Client: The target is a histidine kinase from Thermus: MKVGELMTKDPVTIPEEATLEEAARLLLQNRYGGLPAVDEKGRLKGVLQVEELLPRPENIPFSDVEAWQLFGEWVDEDALEEVYRRYQTTRVKEVMRKEVPRVHPEDPLGRALELLLTTDIRHLPVVDGEDRVVGILTRSDFLKLILKEV

The starting binder is: SREEAERIFNASVALARYARRKILEEGPENAPIAQVLFEELTKRALEMVDRGEVDATREQLLRALYQ

Co-folded model of the target and the binder:
Amino acid sequence: MKVGELMTKDPVTIPEEATLEEAARLLLQNRYGGLPAVDEKGRLKGVLQVEELLPRPENIPFSDVEAWQLFGEWVDEDALEEVYRRYQTTRVKEVMRKEVPRVHPEDPLGRALELLLTTDIRHLPVVDGEDRVVGILTRSDFLKLILKEV
Amino acid sequence: SREEAERIFNASVALARYARRKILEEGPENAPIAQVLFEELTKRALEMVDRGEVDATREQLLRALYQ
Repeated sequence: MKVGELMTKDPVTIPEEATLEEAARLLLQNRYGGLPAVDEKGRLKGVLQVEELLPRPENIPFSDVEAWQLFGEWVDEDALEEVYRRYQTTRVKEVMRKEVPRVHPEDPLGRALELLLTTDIRHLPVVDGEDRVVGILTRSDFLKLILKEV
Repeated sequence: SREEAERIFNASVALARYARRKILEEGPENAPIAQVLFEELTKRALEMVDRGEVDATREQLLRALYQ
């Protein structure tokens, strides 16, 4: 069986120049865990997974504040608001995973499964000969095959 | 390390609390970043507690997140 026979065709994508707010809206509306990021011609530029929307812990205020201070309800919220506001205007290309594995519709499914099992990519893009996104595969797509064993 | 895990936990809880307030203030449909932050940071914090990576309990975490 080939990738093209199992993949979700014509997946929702996000322009790499879109904001994280636009990306978050798409992820929530579709209950996706990740999106392929594309240029204006639909060519794969990266993958944005929900964890890339999280700021790095060292960039969040209070990373060195003891937990008891937070439970004591003392927090400088102006610093947290600044982090929040900055992330609303950050672009997808600034946080997306840029060096991502990709597969083609003609590839054997075993290759795609190996990538999903051996990397931290949970949303594997499928591209055509011009590197344009034509599909997406997740681990749950393979679960559907297992369940068809009846 | 334990110290690094505690820093990650504290930062996650602080930002999750703030994100929850933004959701309550603006409404969920107007705060998509806050919704993602709250859901994912809460998940991270719970996993850290359940794995014993930090000293906090589930009850302490839920109290910190919700008041």

Consultant: Every structure and outcome here is a computed prediction, not a measurement.

Client: The first trial is P32A. Binder Pro32 rests against target Glu21, Ala24 and Arg25. Does the substitution reduce affinity?

Consultant: No, predicted affinity seems steady. Alanine still meets target Ala24 and Arg25 and adds a backbone hydrogen bond to Glu21, so the ring looks dispensable. With no gain, proline stays.

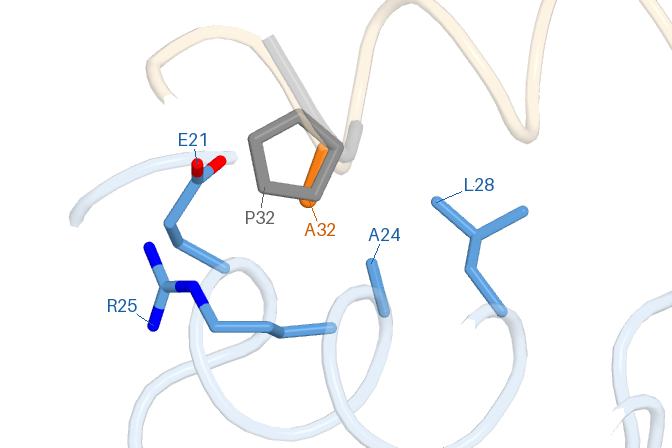
P32A beside target Glu21, Ala24 and Arg25, with the old side chain gray, the new orange and target residues blue. In every panel, a dashed line is a polar contact in that particular model; the text counts only contacts that most of the models share.

Client: Binder Lys22 lies against target Tyr84. Weaker or stronger with K22E?

Consultant: Weaker, as modelled, so lysine stays. Glutamate still touches target Tyr84, but nearby Glu81 may repel it.

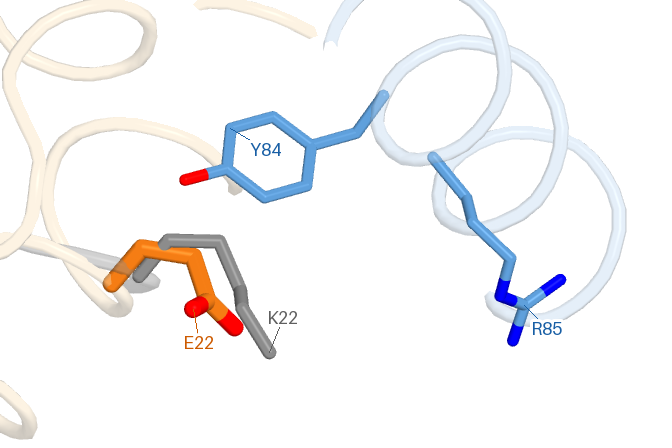
K22E with target Tyr84 and Arg85.

Client: Binder Tyr18 contacts target Leu80, Glu81 and Tyr84. Should Y18F bind worse than the working design?

Consultant: No, it is predicted to bind better, and is carried forward. Phenylalanine keeps the same partners, suggesting this partly hydrophobic helix face suits a ring without the hydroxyl.

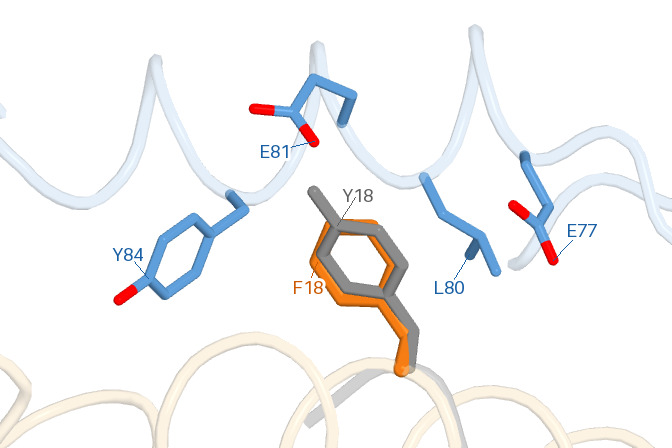
Y18F with target Leu80, Glu81 and Tyr84.

Client: Is it correct that F18L, replacing that ring, outperforms the working design?

Consultant: No, it is predicted to underperform, so binder Phe18 stays. Leucine reaches the same residues but probably covers them less fully.

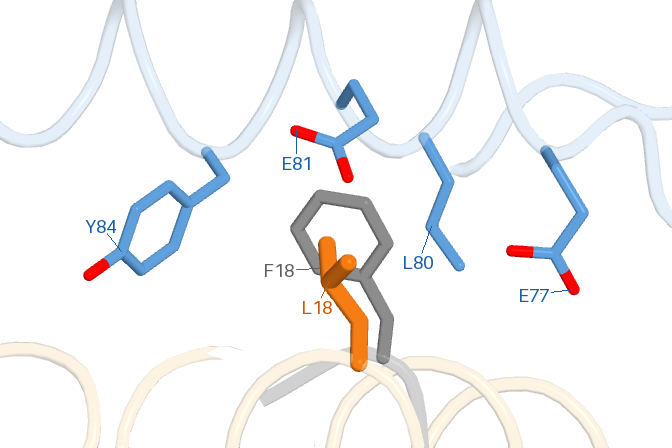
F18L with target Leu80, Glu81 and Tyr84.

Client: Binder Arg7 grazes target Pro57 and Ile60. How would binding shift with R7F?

Consultant: No shift is expected, and arginine stays. Phenylalanine finds no lasting partner, suggesting this position contributes little here.

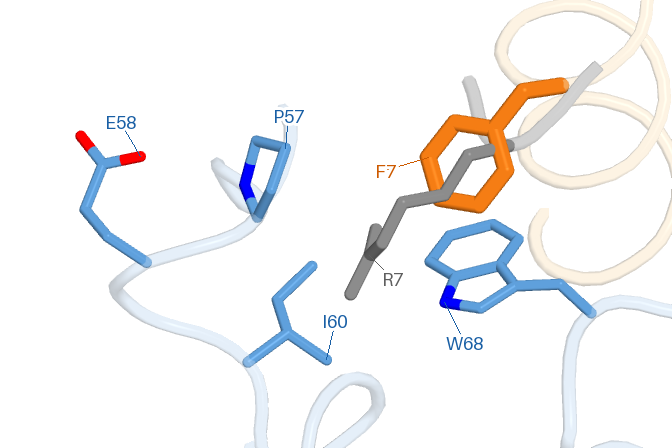
R7F near target Pro57 and Ile60.

Client: Next is A11I+V13W+F18V, along the binder's first helix. Ala11 touches target Pro57, Ile60 and Phe62; Val13, target Leu70 and Phe71; Phe18, target Leu80, Glu81 and Tyr84. Does this reduce affinity?

Consultant: Yes, computed affinity decreases, and the set is dropped. Binder Ile11 loses target Pro57, tryptophan keeps valine's partners, and binder Val18 retains only target Leu80. Losing the ring plausibly hurts, though this trial cannot isolate it.

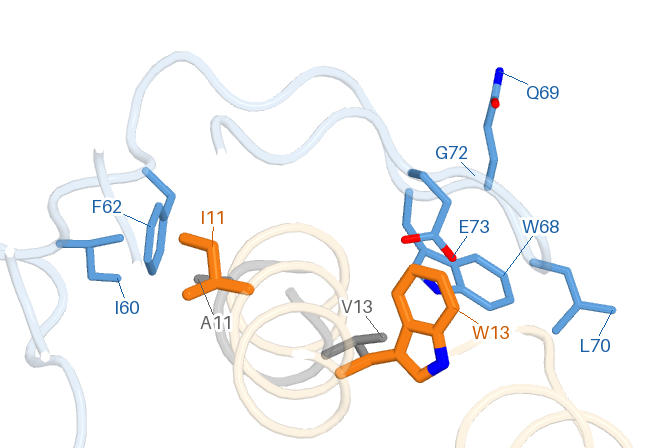
A11I+V13W with target Ile60, Phe62 and Leu70.

Client: Binder Arg21 forms a salt bridge with target Glu77. Binder Lys22 now pairs with target Glu81 while touching Tyr84, and binder Val36 meets target Ala24, Leu28 and Leu53. Weaker or stronger with R21M+K22R+V36A?

Consultant: Far weaker in the prediction, so none is kept. The binder cannot be placed reliably, leaving its contacts unknown. Removing both a salt bridge and hydrophobic bulk may be responsible.

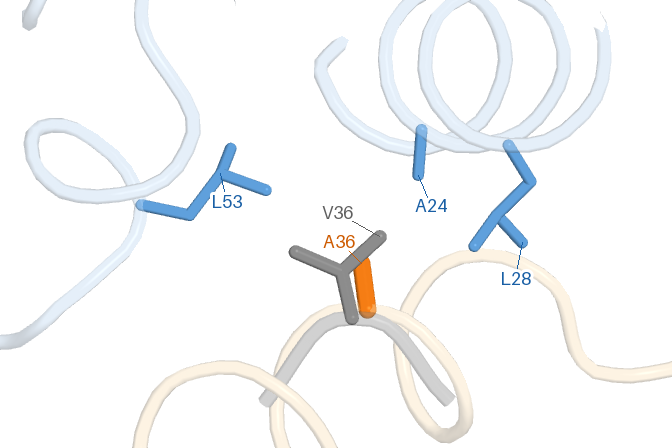
V36A with target Ala24, Leu28 and Leu53.

Client: P32W replaces the binder proline against target Glu21, Ala24 and Arg25. Should it bind worse?

Consultant: No, about the same is expected, so proline stays. Tryptophan extends to target Leu28 and Gln29 and gains a backbone hydrogen bond to Glu21, but hydrogen bonds lost elsewhere may offset that.

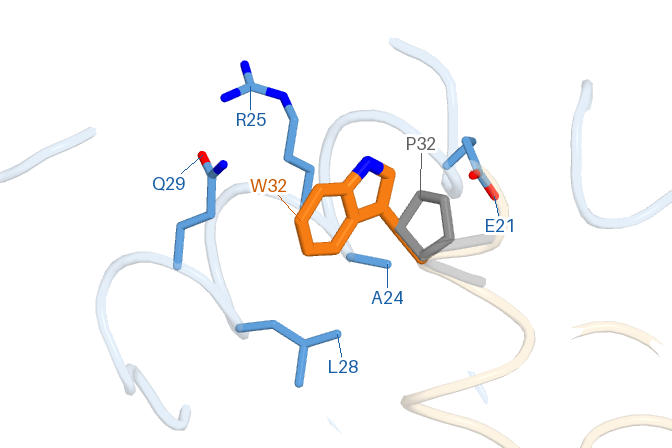
P32W with target Glu21, Arg25, Leu28 and Gln29.

Client: Binder Ala14 touches target Val75. Is it correct that A14V outperforms the working design?

Consultant: No, predicted performance is on par, and alanine stays. Valine only brushes target Leu80, apparently adding little useful packing.

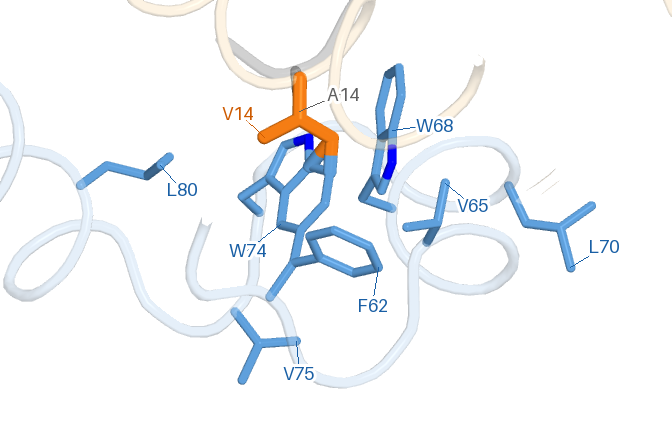
A14V with target Val75 and Leu80.

Client: Binder Leu37 meets target Leu54, and binder Ala64 meets target Phe71. How would binding shift with L37V+A64L?

Consultant: It is predicted to strengthen, and both join the working design. Valine touches target Leu53 as well as Leu54, while binder Leu64 has no stable contact. The smaller side chain may let the second helix settle differently, but neither substitution can take sole credit.

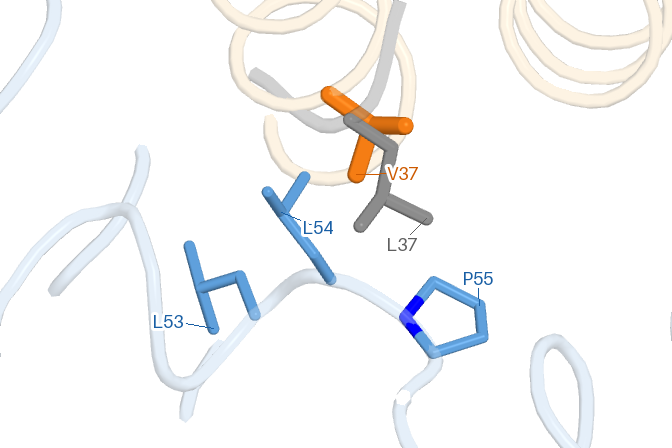
L37V with target Leu53, Leu54 and Pro55.

Client: Binder Lys22 engages target Glu81 and Tyr84; binder Arg44 pairs with target Glu51, near the like-charged Arg122. Does K22M+R44H reduce affinity?

Consultant: Yes, predicted affinity falls sharply, so both are dropped. Methionine keeps only target Tyr84, histidine has no lasting partner, and the binder shifts. Losing the salt bridges is a likely cause, with each one's share unknown.

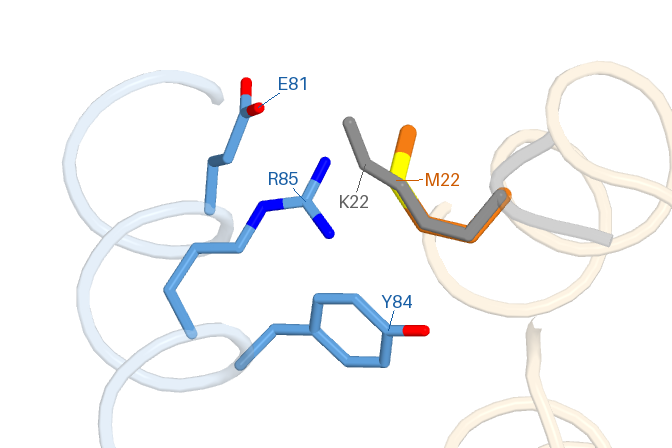
K22M with target Glu81, Tyr84 and Arg85.

Client: Binder Glu29, in a loop, makes a backbone hydrogen bond to target Arg25. Binder Val37 touches target Leu53 and Leu54, and binder Glu39 skims target Leu28. Weaker or stronger with E29W+V37M+E39D?

Consultant: Neither, as modelled, and none is kept. The backbone bond survives, methionine meets target Leu54 and Pro55, and aspartate remains marginal. That looks like an even trade.

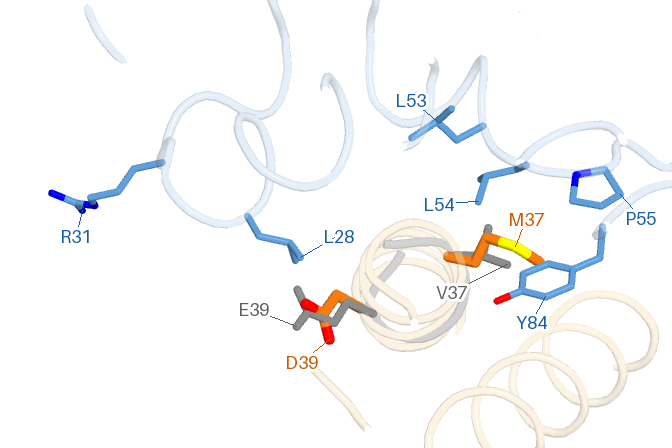
V37M+E39D with target Leu28, Leu53, Leu54 and Pro55.

Client: Binder Ile33 sits among target Leu20, Glu21, Tyr87 and Gln88, and binder Val37 against target Leu53 and Leu54. The binder's loop residue Glu53 has no regular partner. Should I33Y+V37L+E53L bind worse?

Consultant: No, it is expected to bind better, and all are carried forward. The binder repositions. Its Tyr33 keeps isoleucine's partners, adds target Ala24, Leu53 and Tyr84, and hydrogen-bonds to the backbone of target Leu53. Binder Leu37 meets target Leu54 and Tyr84, while binder Leu53 stays unengaged. Tyrosine's reach across target helices is a plausible explanation, but is not isolated.

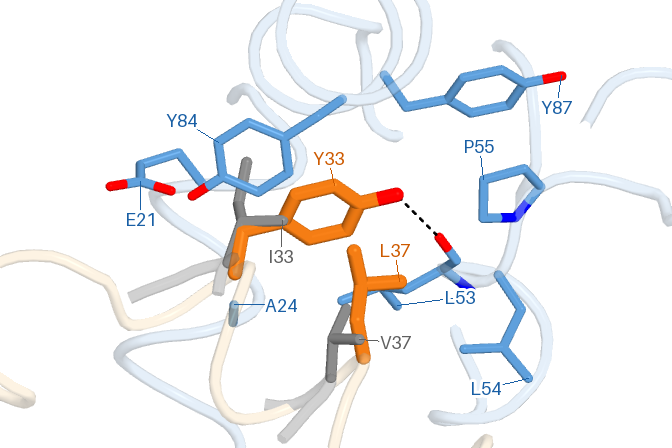
I33Y+V37L with target Ala24, Leu53, Leu54, Tyr84 and Tyr87.

Client: Binder Asn30, in a loop, just reaches target Glu21. Is it correct that N30Y outperforms the working design?

Consultant: No, it is computed to be on par, so asparagine stays. Tyrosine makes no persistent contact, probably lying outside the interface.

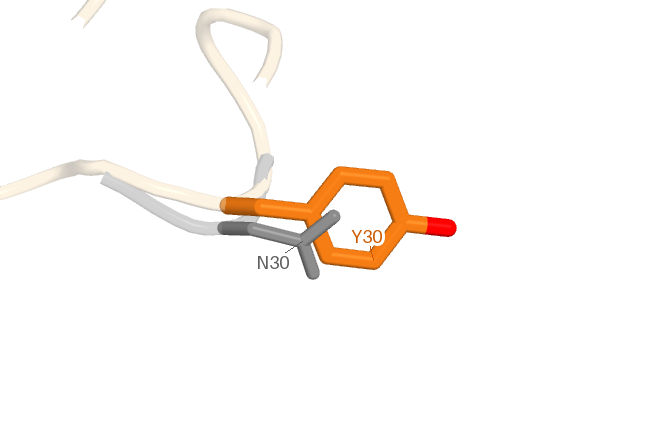
N30Y, with no target residue close enough to draw.

Client: Binder Ala56 touches target Trp68, and binder Leu64 touches target Trp68 and Phe71. How would binding shift with A56I+L64F?

Consultant: The prediction suggests no shift, so neither is kept. Both new side chains meet target Phe71 and leave Trp68, so the extra bulk seems merely to redistribute packing.

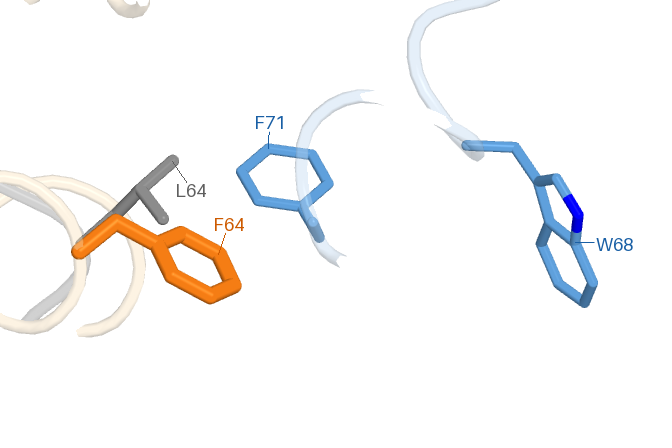
L64F with target Trp68 and Phe71.

Client: Binder Arg17 grazes target Gly72, and binder Phe18 covers target Leu80, Glu81 and Tyr84. Does R17L+F18E reduce affinity?

Consultant: Yes, predicted affinity drops steeply, and both are discarded. Leucine finds no stable partner. Binder Glu18 still touches target Leu80 and Tyr84 but brings negative charge close to Glu81. Repulsion and the lost ring probably hurt, though R17L may contribute.

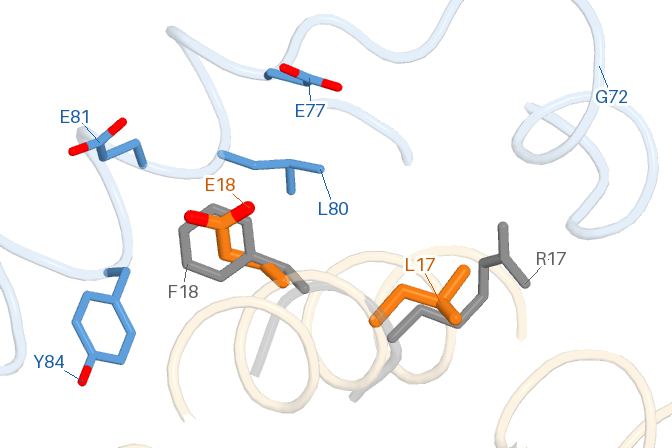
R17L+F18E with target Gly72, Leu80, Glu81 and Tyr84.

Client: Which design is best overall?

Consultant: The one carrying Y18F+I33Y+E53L+A64L, with position 37 back at leucine. It is predicted to bind far better than the start, through a confidently modelled interface: SREEAERIFNASVALARFARRKILEEGPENAPYAQVLFEELTKRALEMVDRGLVDATREQLLRLLYQ

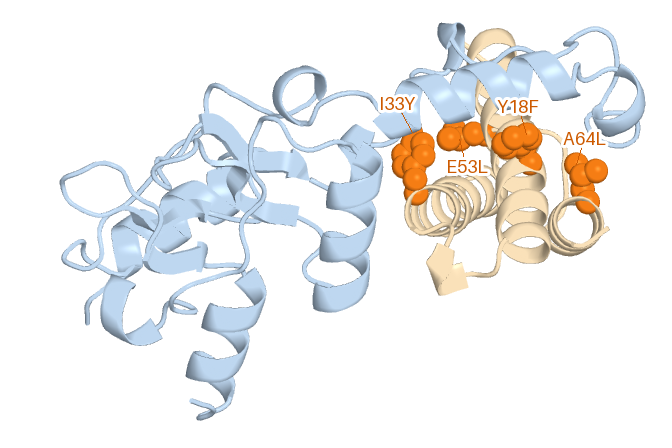
The final complex, with the target pale blue, the binder pale orange and side chains that differ from the start as orange spheres.

Client: What does this target want from a binder?

Consultant: The predictions favor broad hydrophobic packing flanked by complementary charges. On the binder's first helix, position 18 prefers phenylalanine against target Leu80, Glu81 and Tyr84. Binder Arg21, Lys22 and Glu26 pair with target Glu77, Glu81 and Arg85 respectively, while binder Ile8, Ala11 and Leu15 cover the target's nonpolar residues from Pro55 to Phe62.

On the second helix, the favored design has Tyr33, offering a ring and a hydrogen bond, though it arrives with other substitutions. Aliphatic binder Val36, Leu37 and Leu41 cover the patch around target Leu28, Leu53 and Leu54. From the third helix, binder Leu64 reaches target Trp68 and Phe71.

The predictions argue against smaller or acidic side chains at binder position 18, an acid at 22, and combinations that strip away salt bridges. Larger or more hydrophobic side chains at binder positions 7, 14, 30 and 32 bring no expected gain.